Student: The target is the Knr4/Smi1-like domain-containing protein from Comamonas serinivorans.

Target sequence: MGMTVVDDVRRFLADFDARVGGPARVLWPHTACELDAAEAALGMRLPLSYRRFLGEFGGCWAGLDVYGLRNDDLLQSTSMVELTREFLDDGWPLPRPCCVFSIDGAGNPIYFDAVGQVCLFDHDLGQASLLAPDFDALMRDVLT

Starting minibinder: MARSAYEEATEALVEFSEFVSPSIRSAPPPESEEELERLFARFYAEFVAEIGELASYERLLRIYKRLWRLRRQ

Here is the predicted structure of the unmutated complex.
């Protein structure tokens, strides 16, 4: 059985922390109950790989922002539920349902569609594009 | 092969931490959030002028705050 994305993230965070002065991480691992409540609020199931990530780390910065319900100190104090609501309320043309779990450097939402594909809506182009086929693929690309 | 934007941003954070570390080691801790942010803004301006905008203002500020917390422990 090969290395999991969770194993790769754990190594990345440890290596990063060592390079910037040592361990400083306060993580907020999510319970299954918290994640079930998030799914109810979003009106969709979350990808299992993302649930595993949040179960181990909570929301955290791992090369890119990965928001959860509660996040480490490198991320803003918000949640993927709040982000999703805010982008939809602001009129971004995202599918319903979706889950905005990250934001790129230009402020564009990165989200799961209803089948767990990772999409980016590019504000400058006014269109969505497929960023990765799933969360694991995204994280492997980020961490390599 | 070209490095990804993720790799570039990660390296910028490490580089920034090295850039500000001498100041954090030698100076008294800022007495307020406002003072901390004023200090950060000066380092940020100097860093961006030298290296470019490879990491966001918000991320660098959060690294700066984390470094101060680490040094007090």
């Amino acid at each position: 059985m090969g290395m999991t994305v969770v194993d790769d993230v754990r190594r990345f965070l440890a290596d990063f922390d060592a390079r910037v002065g040592g361990p400083a991480r306060v993580l907020w691992p999510h319970t299954a109950c918290e994640l079930d409540a998030a799914e109810a609020a979003l009106g969709m199931r979350l990808p299992l790989s993302y649930r595993r990530f949040l179960g181990e780390f909570g929301g955290c910065w791992a090369g890119l922002d990965v928001y959860g319900l509660r996040n480490d100190d490198l991320l803003q104090s918000t949640s993927m539920v709040e982000l999703t609501r805010e982008f939809l309320d602001d009129g971004w043309p995202l599918p319903r349902p979706c889950c905005v779990f990250s934001i790129d450097g230009a402020g564009n939402p990165i989200y799961f569609d209803a089948v767990g594909q990772v999409c980016l809506f590019d504000h400058d182009l006014g269109q969505a594009s497929l960023l990765a086929p799933d969360f694991d693929a995204l994280m492997r690309d980020v961490l390599t | 092969m070209a490095r990804s934007a993720y790799e570039e941003a990660t390296e910028a954070l490490v580089e920034f931490s090295e850039f500000v570390s001498p100041s954090i080691r030698s100076a008294p801790p800022p007495e307020s959030e406002e003072e901390l942010e004023r200090l950060f803004a000066r380092f940020y301006a100097e860093f961006v002028a030298e290296i470019g905008e490879l990491a966001s203002y918000e991320r660098l500020l959060r690294i700066y705050k984390r470094l101060w917390r680490l040094r007090r422990q």

Tutor: All the structures and outcomes here are computed predictions, not measurements.

Student: Explain what E7A+L70I does to binding.

Tutor: It sharply impairs predicted binding. Binder Glu7 originally grazes target Thr144, and binder Leu70 rests on target Ala24. The variant has no reliable placement, so its contacts cannot explain the loss.

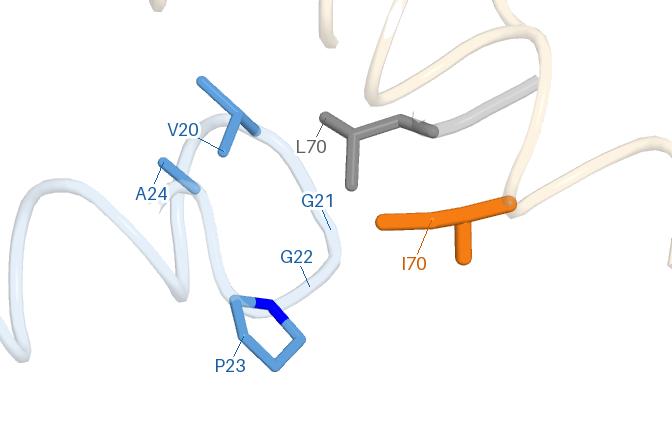
L70I near target Pro23 and Ala24, with the old side chain gray, the new one orange and target residues blue. The close-ups each come from a single predicted structure, whose polar contacts are dashed; the discussion ignores those that don't recur across predictions.

Student: Would Y6F+R66Y+L70I mature affinity?

Tutor: No, predicted affinity erodes badly. Binder Phe6 keeps the contacts with target Leu64 and Val142, and Ile70 shifts to target Pro23. Binder Tyr66 still meets target Leu74 but gives up salt bridges to Asp17 and Asp73. Packing elsewhere on target Trp61 and Leu74 also disappears, which may contribute.

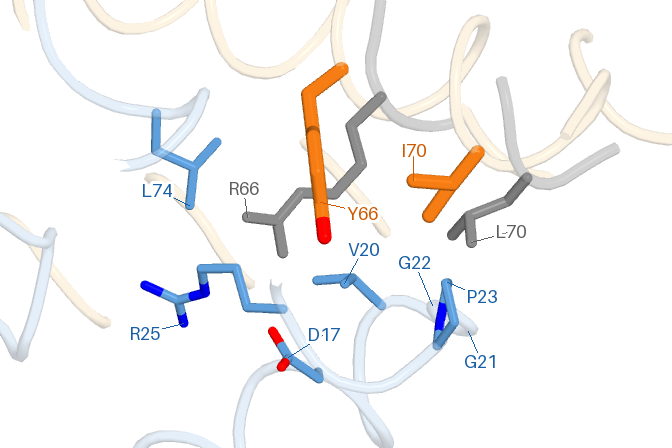
R66Y and L70I near target Asp17, Pro23 and Leu74.

Student: How's binding affected by L70Y+R71I?

Tutor: Very negatively, in the prediction. Binder Leu70 starts against target Ala24, while binder Arg71 has no lasting partner. The variant's position is too uncertain to show why it suffers.

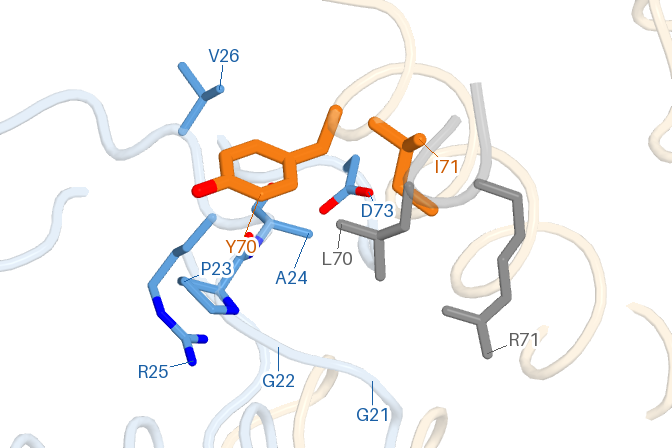
L70Y and R71I overlaid on the earlier pose, near target Pro23, Ala24 and Asp73.

Student: Explain what Y6R+S17V does.

Tutor: It greatly weakens modelled binding. Binder Tyr6 lies on target Leu64 and Val142, and binder Ser17 on target Val20. No dependable arrangement emerges afterward. Arginine may suit that greasy Leu64 patch poorly, though S17V could also be responsible.

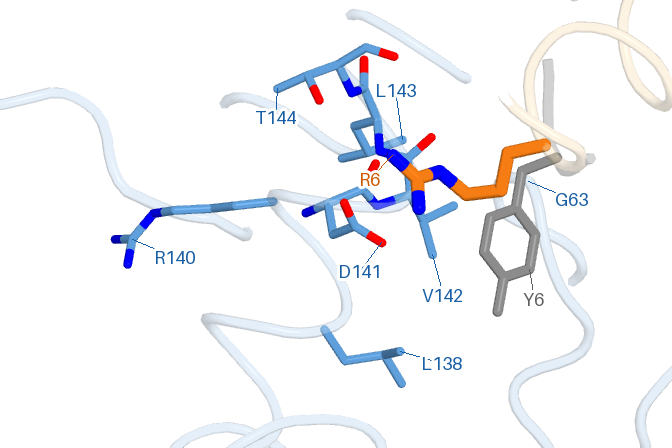
Y6R overlaid on the earlier pose, near target Leu138 and Val142.

Student: Is E11K+R62N affinity-maturing?

Tutor: No, expected affinity plunges, and the docking becomes uncertain. Binder Glu11 pairs with target Arg19, which lysine would probably repel. Binder Arg62 hydrogen-bonds to the backbone of target Asp73 and Leu75, a long reach for asparagine.

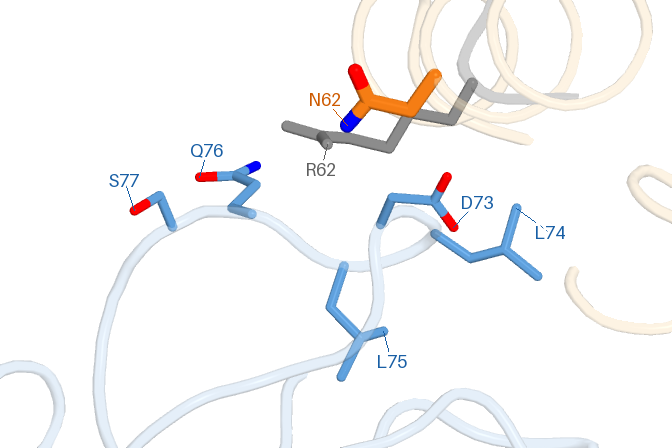
R62N beside target Asp73, Leu74, Leu75 and Gln76.

Student: How does A2S+E7Q+R59P affect binding?

Tutor: Predicted binding suffers heavily, with no trustworthy pose. Binder Ala2 and Glu7 offer little contact, but Arg59 leans on target Trp61, pairs with Asp65 and hydrogen-bonds to the Leu74 backbone. Proline cannot reproduce that and may distort the binder's third helix.

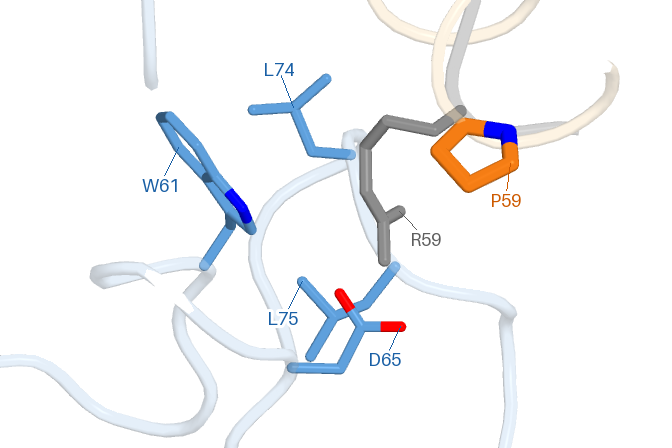
R59P near target Trp61, Asp65 and Leu74.

Student: Explain what S21R+L39E does.

Tutor: It enhances predicted binding and gives a new working design. Neither binder position has a steady partner beforehand. Arg21, on the first helix, now hydrogen-bonds to the backbone of target Arg19 and Val20, while binder Glu39 stays out of contact. Arginine's reach plausibly helps, but the edits are not separated.

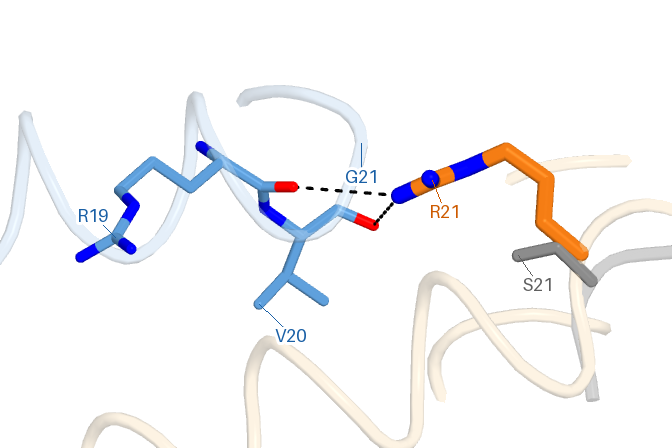
S21R beside target Arg19, Val20 and Gly21.

Student: Would Y6F+E7Q mature affinity?

Tutor: No, computed affinity stays about flat, so neither edit is kept. Binder Phe6 covers target Leu64 and Val142 as tyrosine does, suggesting the hydroxyl is dispensable. Binder Gln7 turns a faint touch on target Thr144 into a backbone hydrogen bond, without a clear net gain.

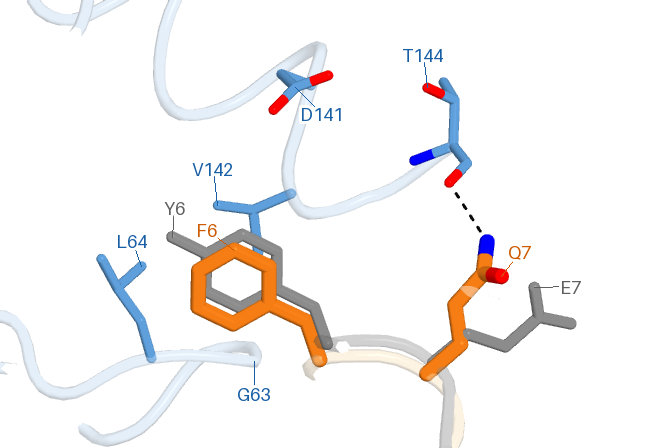
Y6F and E7Q near target Leu64, Val142 and Thr144.

Student: How's binding affected by R66E+R69K?

Tutor: Very negatively, by prediction. Binder Arg66 forms salt bridges with target Asp17 and Asp73, and binder Arg69 with Asp73. The variant cannot be placed reliably. Lysine preserves the charge, but glutamate between two aspartates is likely repelled.

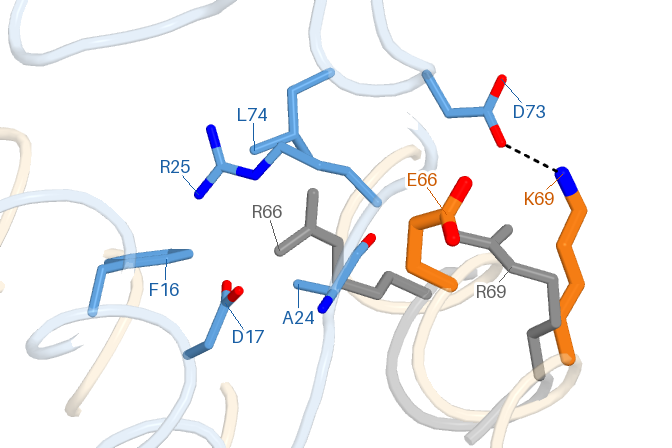
R66E and R69K near target Asp17, Arg25 and Asp73.

Student: Explain what A2I+E7Q+R66Y does.

Tutor: It strengthens modelled binding, and all three edits join the working design. Binder Ile2 makes no steady contact, while Gln7 sits against target Thr144 and hydrogen-bonds to its backbone. Binder Tyr66 trades salt bridges for packing on target Asp73 and Leu74, and removes a positive charge near target Arg25. Those changes may outweigh binder Arg62's lost backbone bonds and Ile63's lost contact with target Leu74. R66Y also appears in a losing combination, so context seems to matter.

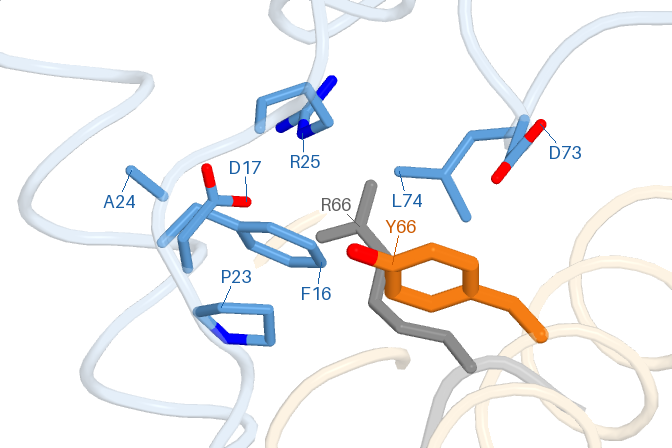
R66Y among target Asp17, Arg25, Asp73 and Leu74.

Student: Is L67V+L70Y affinity-maturing?

Tutor: No, predicted affinity drops steeply. Binder Val67 skims target Val20, as leucine does. Binder Tyr70 keeps leucine's current contact with target Pro23 and adds a hydrogen bond to Asp73. However, binder Tyr66 leaves target Asp73 for Asp17 and Val20, and binder Arg59 loses its backbone bond. The larger ring may disturb its neighbours.

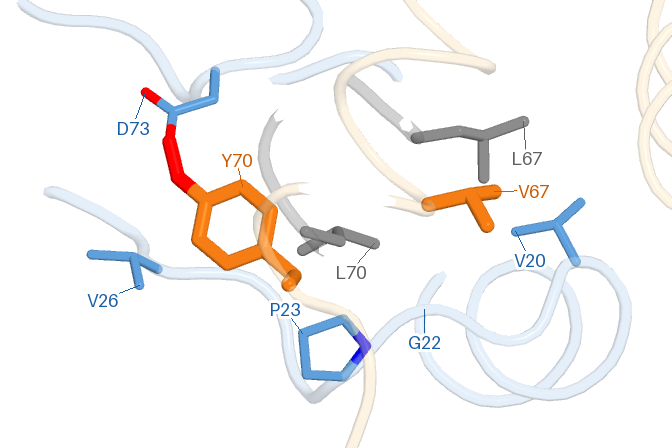
L70Y and L67V near target Val20, Pro23 and Asp73.

Student: How does V14I+S17P+I63L affect binding?

Tutor: Expected binding is far weaker, and the pose is unresolved. Beforehand, binder Val14 and Ile63 touch target Phe16, and binder Ser17 touches target Val20. Proline could disrupt the first helix, though no edit is isolated.

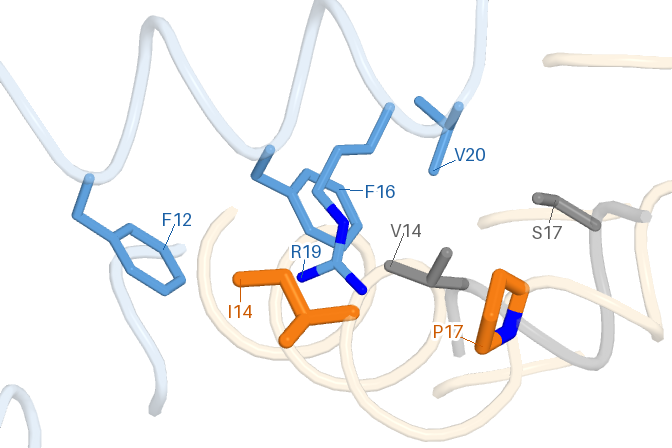
V14I and S17P overlaid on the earlier pose, near target Phe16, Arg19 and Val20.

Student: Explain what R59Y+Y66W+R69K does.

Tutor: It severely impairs predicted binding. Binder Trp66 spreads onto target Asp17, Val20, Gly22 and Pro23, and binder Lys69 turns a slight touch on target Asp73 into a salt bridge. But binder Tyr59 contacts only target Asp65, without a charge pair, abandoning Trp61 and Leu74. Losing arginine's combined roles may outweigh the additions.

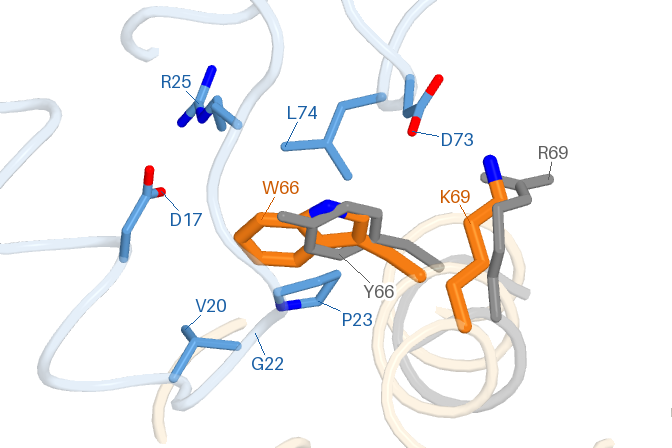
Y66W and R69K near target Val20, Pro23, Asp73 and Leu74.

Student: Would Q7N+L13M+R62K mature affinity?

Tutor: No, modelled affinity declines. The shorter binder Asn7 loses target Thr144, though binder Arg3 picks it up. Binder Met13 preserves packing on target Phe16 and Trp61. Binder Lys62 leaves target Gln76 and bonds to the Leu74 backbone, which binder Arg59 releases. These substitute contacts seem a poorer fit.

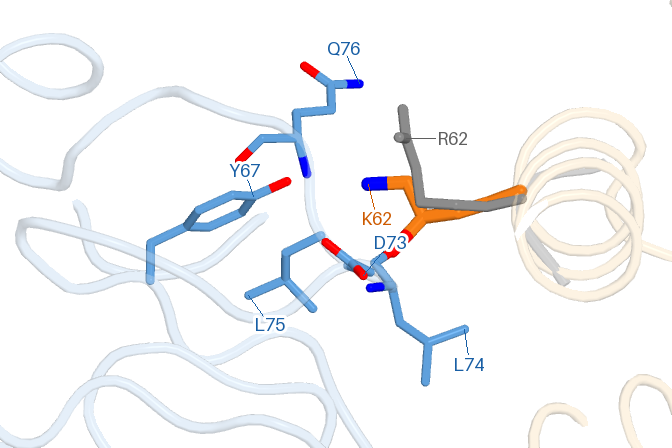
R62K beside target Leu74, Leu75 and Gln76.

Student: How's binding affected by I63L+L70M?

Tutor: Negatively, in the prediction. Binder Leu63 only brushes target Phe16, where isoleucine packs, and flexible Met70 loses target Pro23. Binder Tyr66 also shifts from target Asp73 toward Asp17 and Gly22. The third helix may be less well seated.

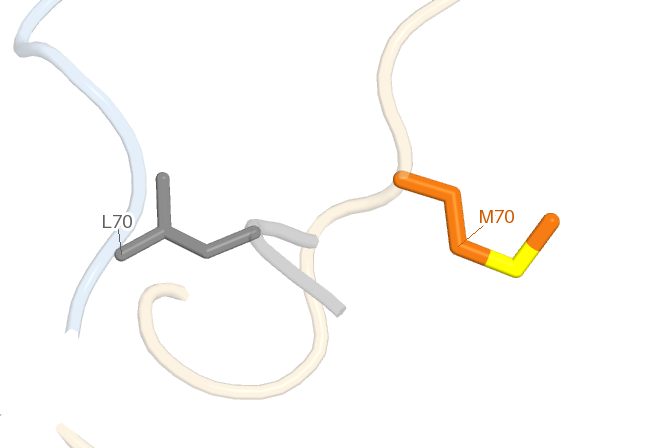
L70M with the old binder overlaid on the new pose, and no target residue near enough to draw.

Student: Explain what Y6W+R62E+Y66P does.

Tutor: It greatly weakens computed binding. Binder Trp6 still covers target Leu64 and Val142. Binder Glu62 exchanges target Leu75 and Gln76 for Leu74, bringing negative charge to an acidic region. Binder Pro66 loses the ring's packing and may bend the helix, while binder Arg59 comes off target Trp61.

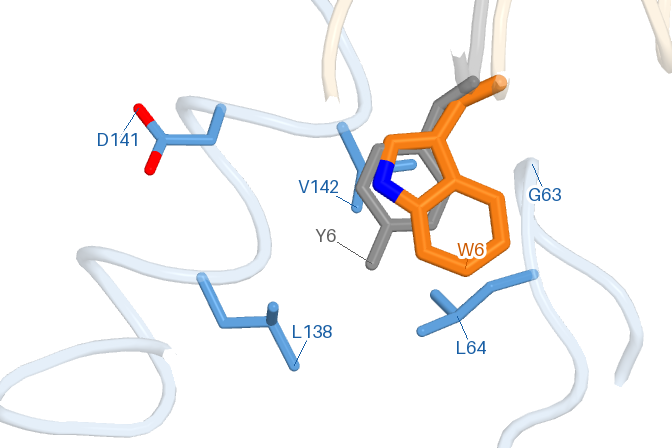
Y6W near target Leu64, Leu138 and Val142.

Student: Is I63V+Y66F affinity-maturing?

Tutor: No, predicted affinity falls sharply. The smaller binder Val63 loses target Phe16. Binder Phe66 retains target Leu74 but trades Asp73 for Val20, Gly22 and Pro23. Lost bulk at 63 or the missing hydroxyl at 66 could be responsible.

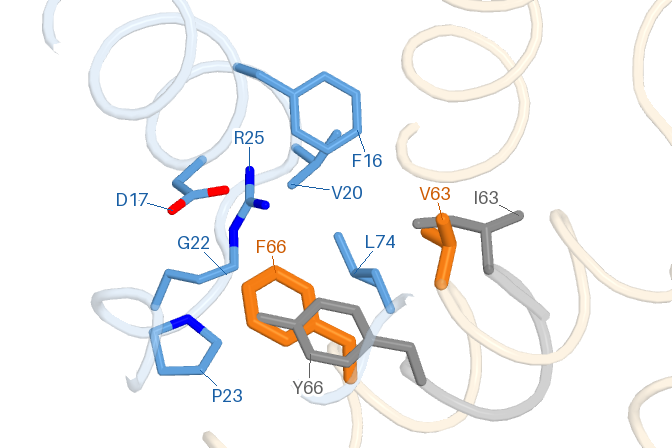
Y66F and I63V near target Phe16, Val20, Pro23 and Leu74.

Student: How does I63L+L70I affect binding?

Tutor: Positively, by prediction, and both edits enter the working design. Binder Leu63 touches target Phe16 more lightly than isoleucine and grazes Leu74, while binder Ile70 holds target Pro23. These contacts hardly explain the gain. Still, I63L+L70M differs only at 70, so isoleucine beats methionine here, perhaps by keeping Pro23 covered.

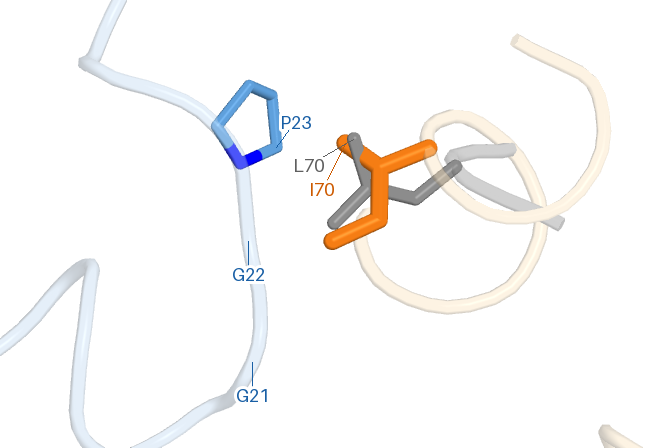
L70I beside target Gly21, Gly22 and Pro23.

Student: Explain what T10F+E11W+R59N does.

Tutor: It badly impairs predicted binding. Binder Thr10 nestles among target Phe12, Phe16 and Trp61, whereas Phe10, perhaps too bulky, meets only Phe12. Binder Trp11 forfeits the salt bridge to target Arg19, and Asn59 loses all of arginine's contacts. Binder Arg62 takes over the links to target Asp65 and Leu74, apparently without compensating.

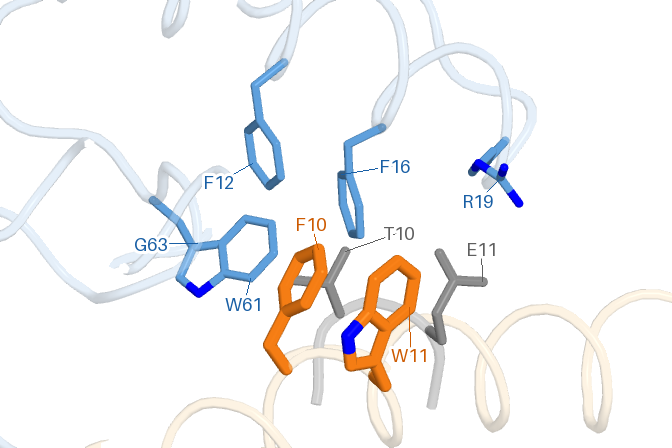
T10F and E11W near target Phe12, Phe16, Arg19 and Trp61.

Student: Which design comes out best?

Tutor: The one carrying A2I+E7Q+S21R+L39E+I63L+R66Y+L70I. Its predicted binding is far better than the start's, with a confidently modelled interface.

Final sequence: MIRSAYQEATEALVEFSEFVRPSIRSAPPPESEEELEREFARFYAEFVAEIGELASYERLLRLYKYLWRIRRQ

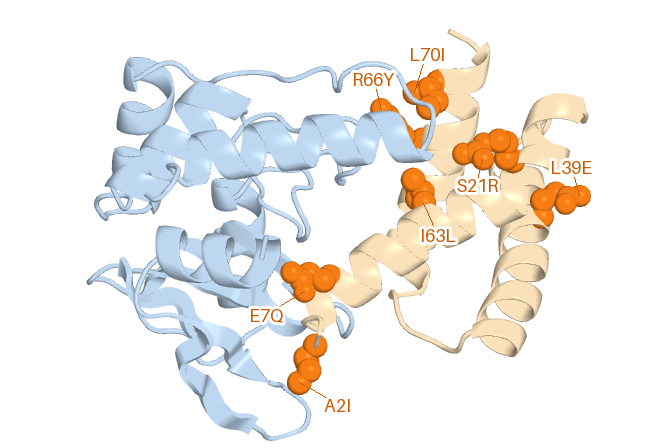
The final complex, with the target pale blue, the binder pale orange and side chains differing from the start as orange spheres.

Student: What does this target want from a binder?

Tutor: On the binder's first helix, the predictions favor compact Thr10 and nonpolar Leu13 and Val14 against the target's aromatic patch of Phe12, Phe16 and Trp61. They favor an aromatic ring at 6 for target Leu64 and Val142, glutamine at 7 for Thr144, glutamate at 11 for Arg19, and small Ser17 against Val20. Arg21 arrives with a gain, though its bonds are not steady in the final model.

On the third helix, they favor Arg59 spanning target Trp61, Asp65 and Leu74, and Arg62 against Leu75 and Gln76. Binder Tyr66 packs on target Asp73 and Leu74, positive Arg69 pairs with Asp73, and Ile70, partnered by Leu63, covers Pro23.

They disfavor helix prolines, charge reversals at 11, 62 and 66, bulky rings at 10 and 70, and replacing Arg59. Since every step combines edits, these preferences are inferences, and extra contacts alone do not ensure better predicted binding.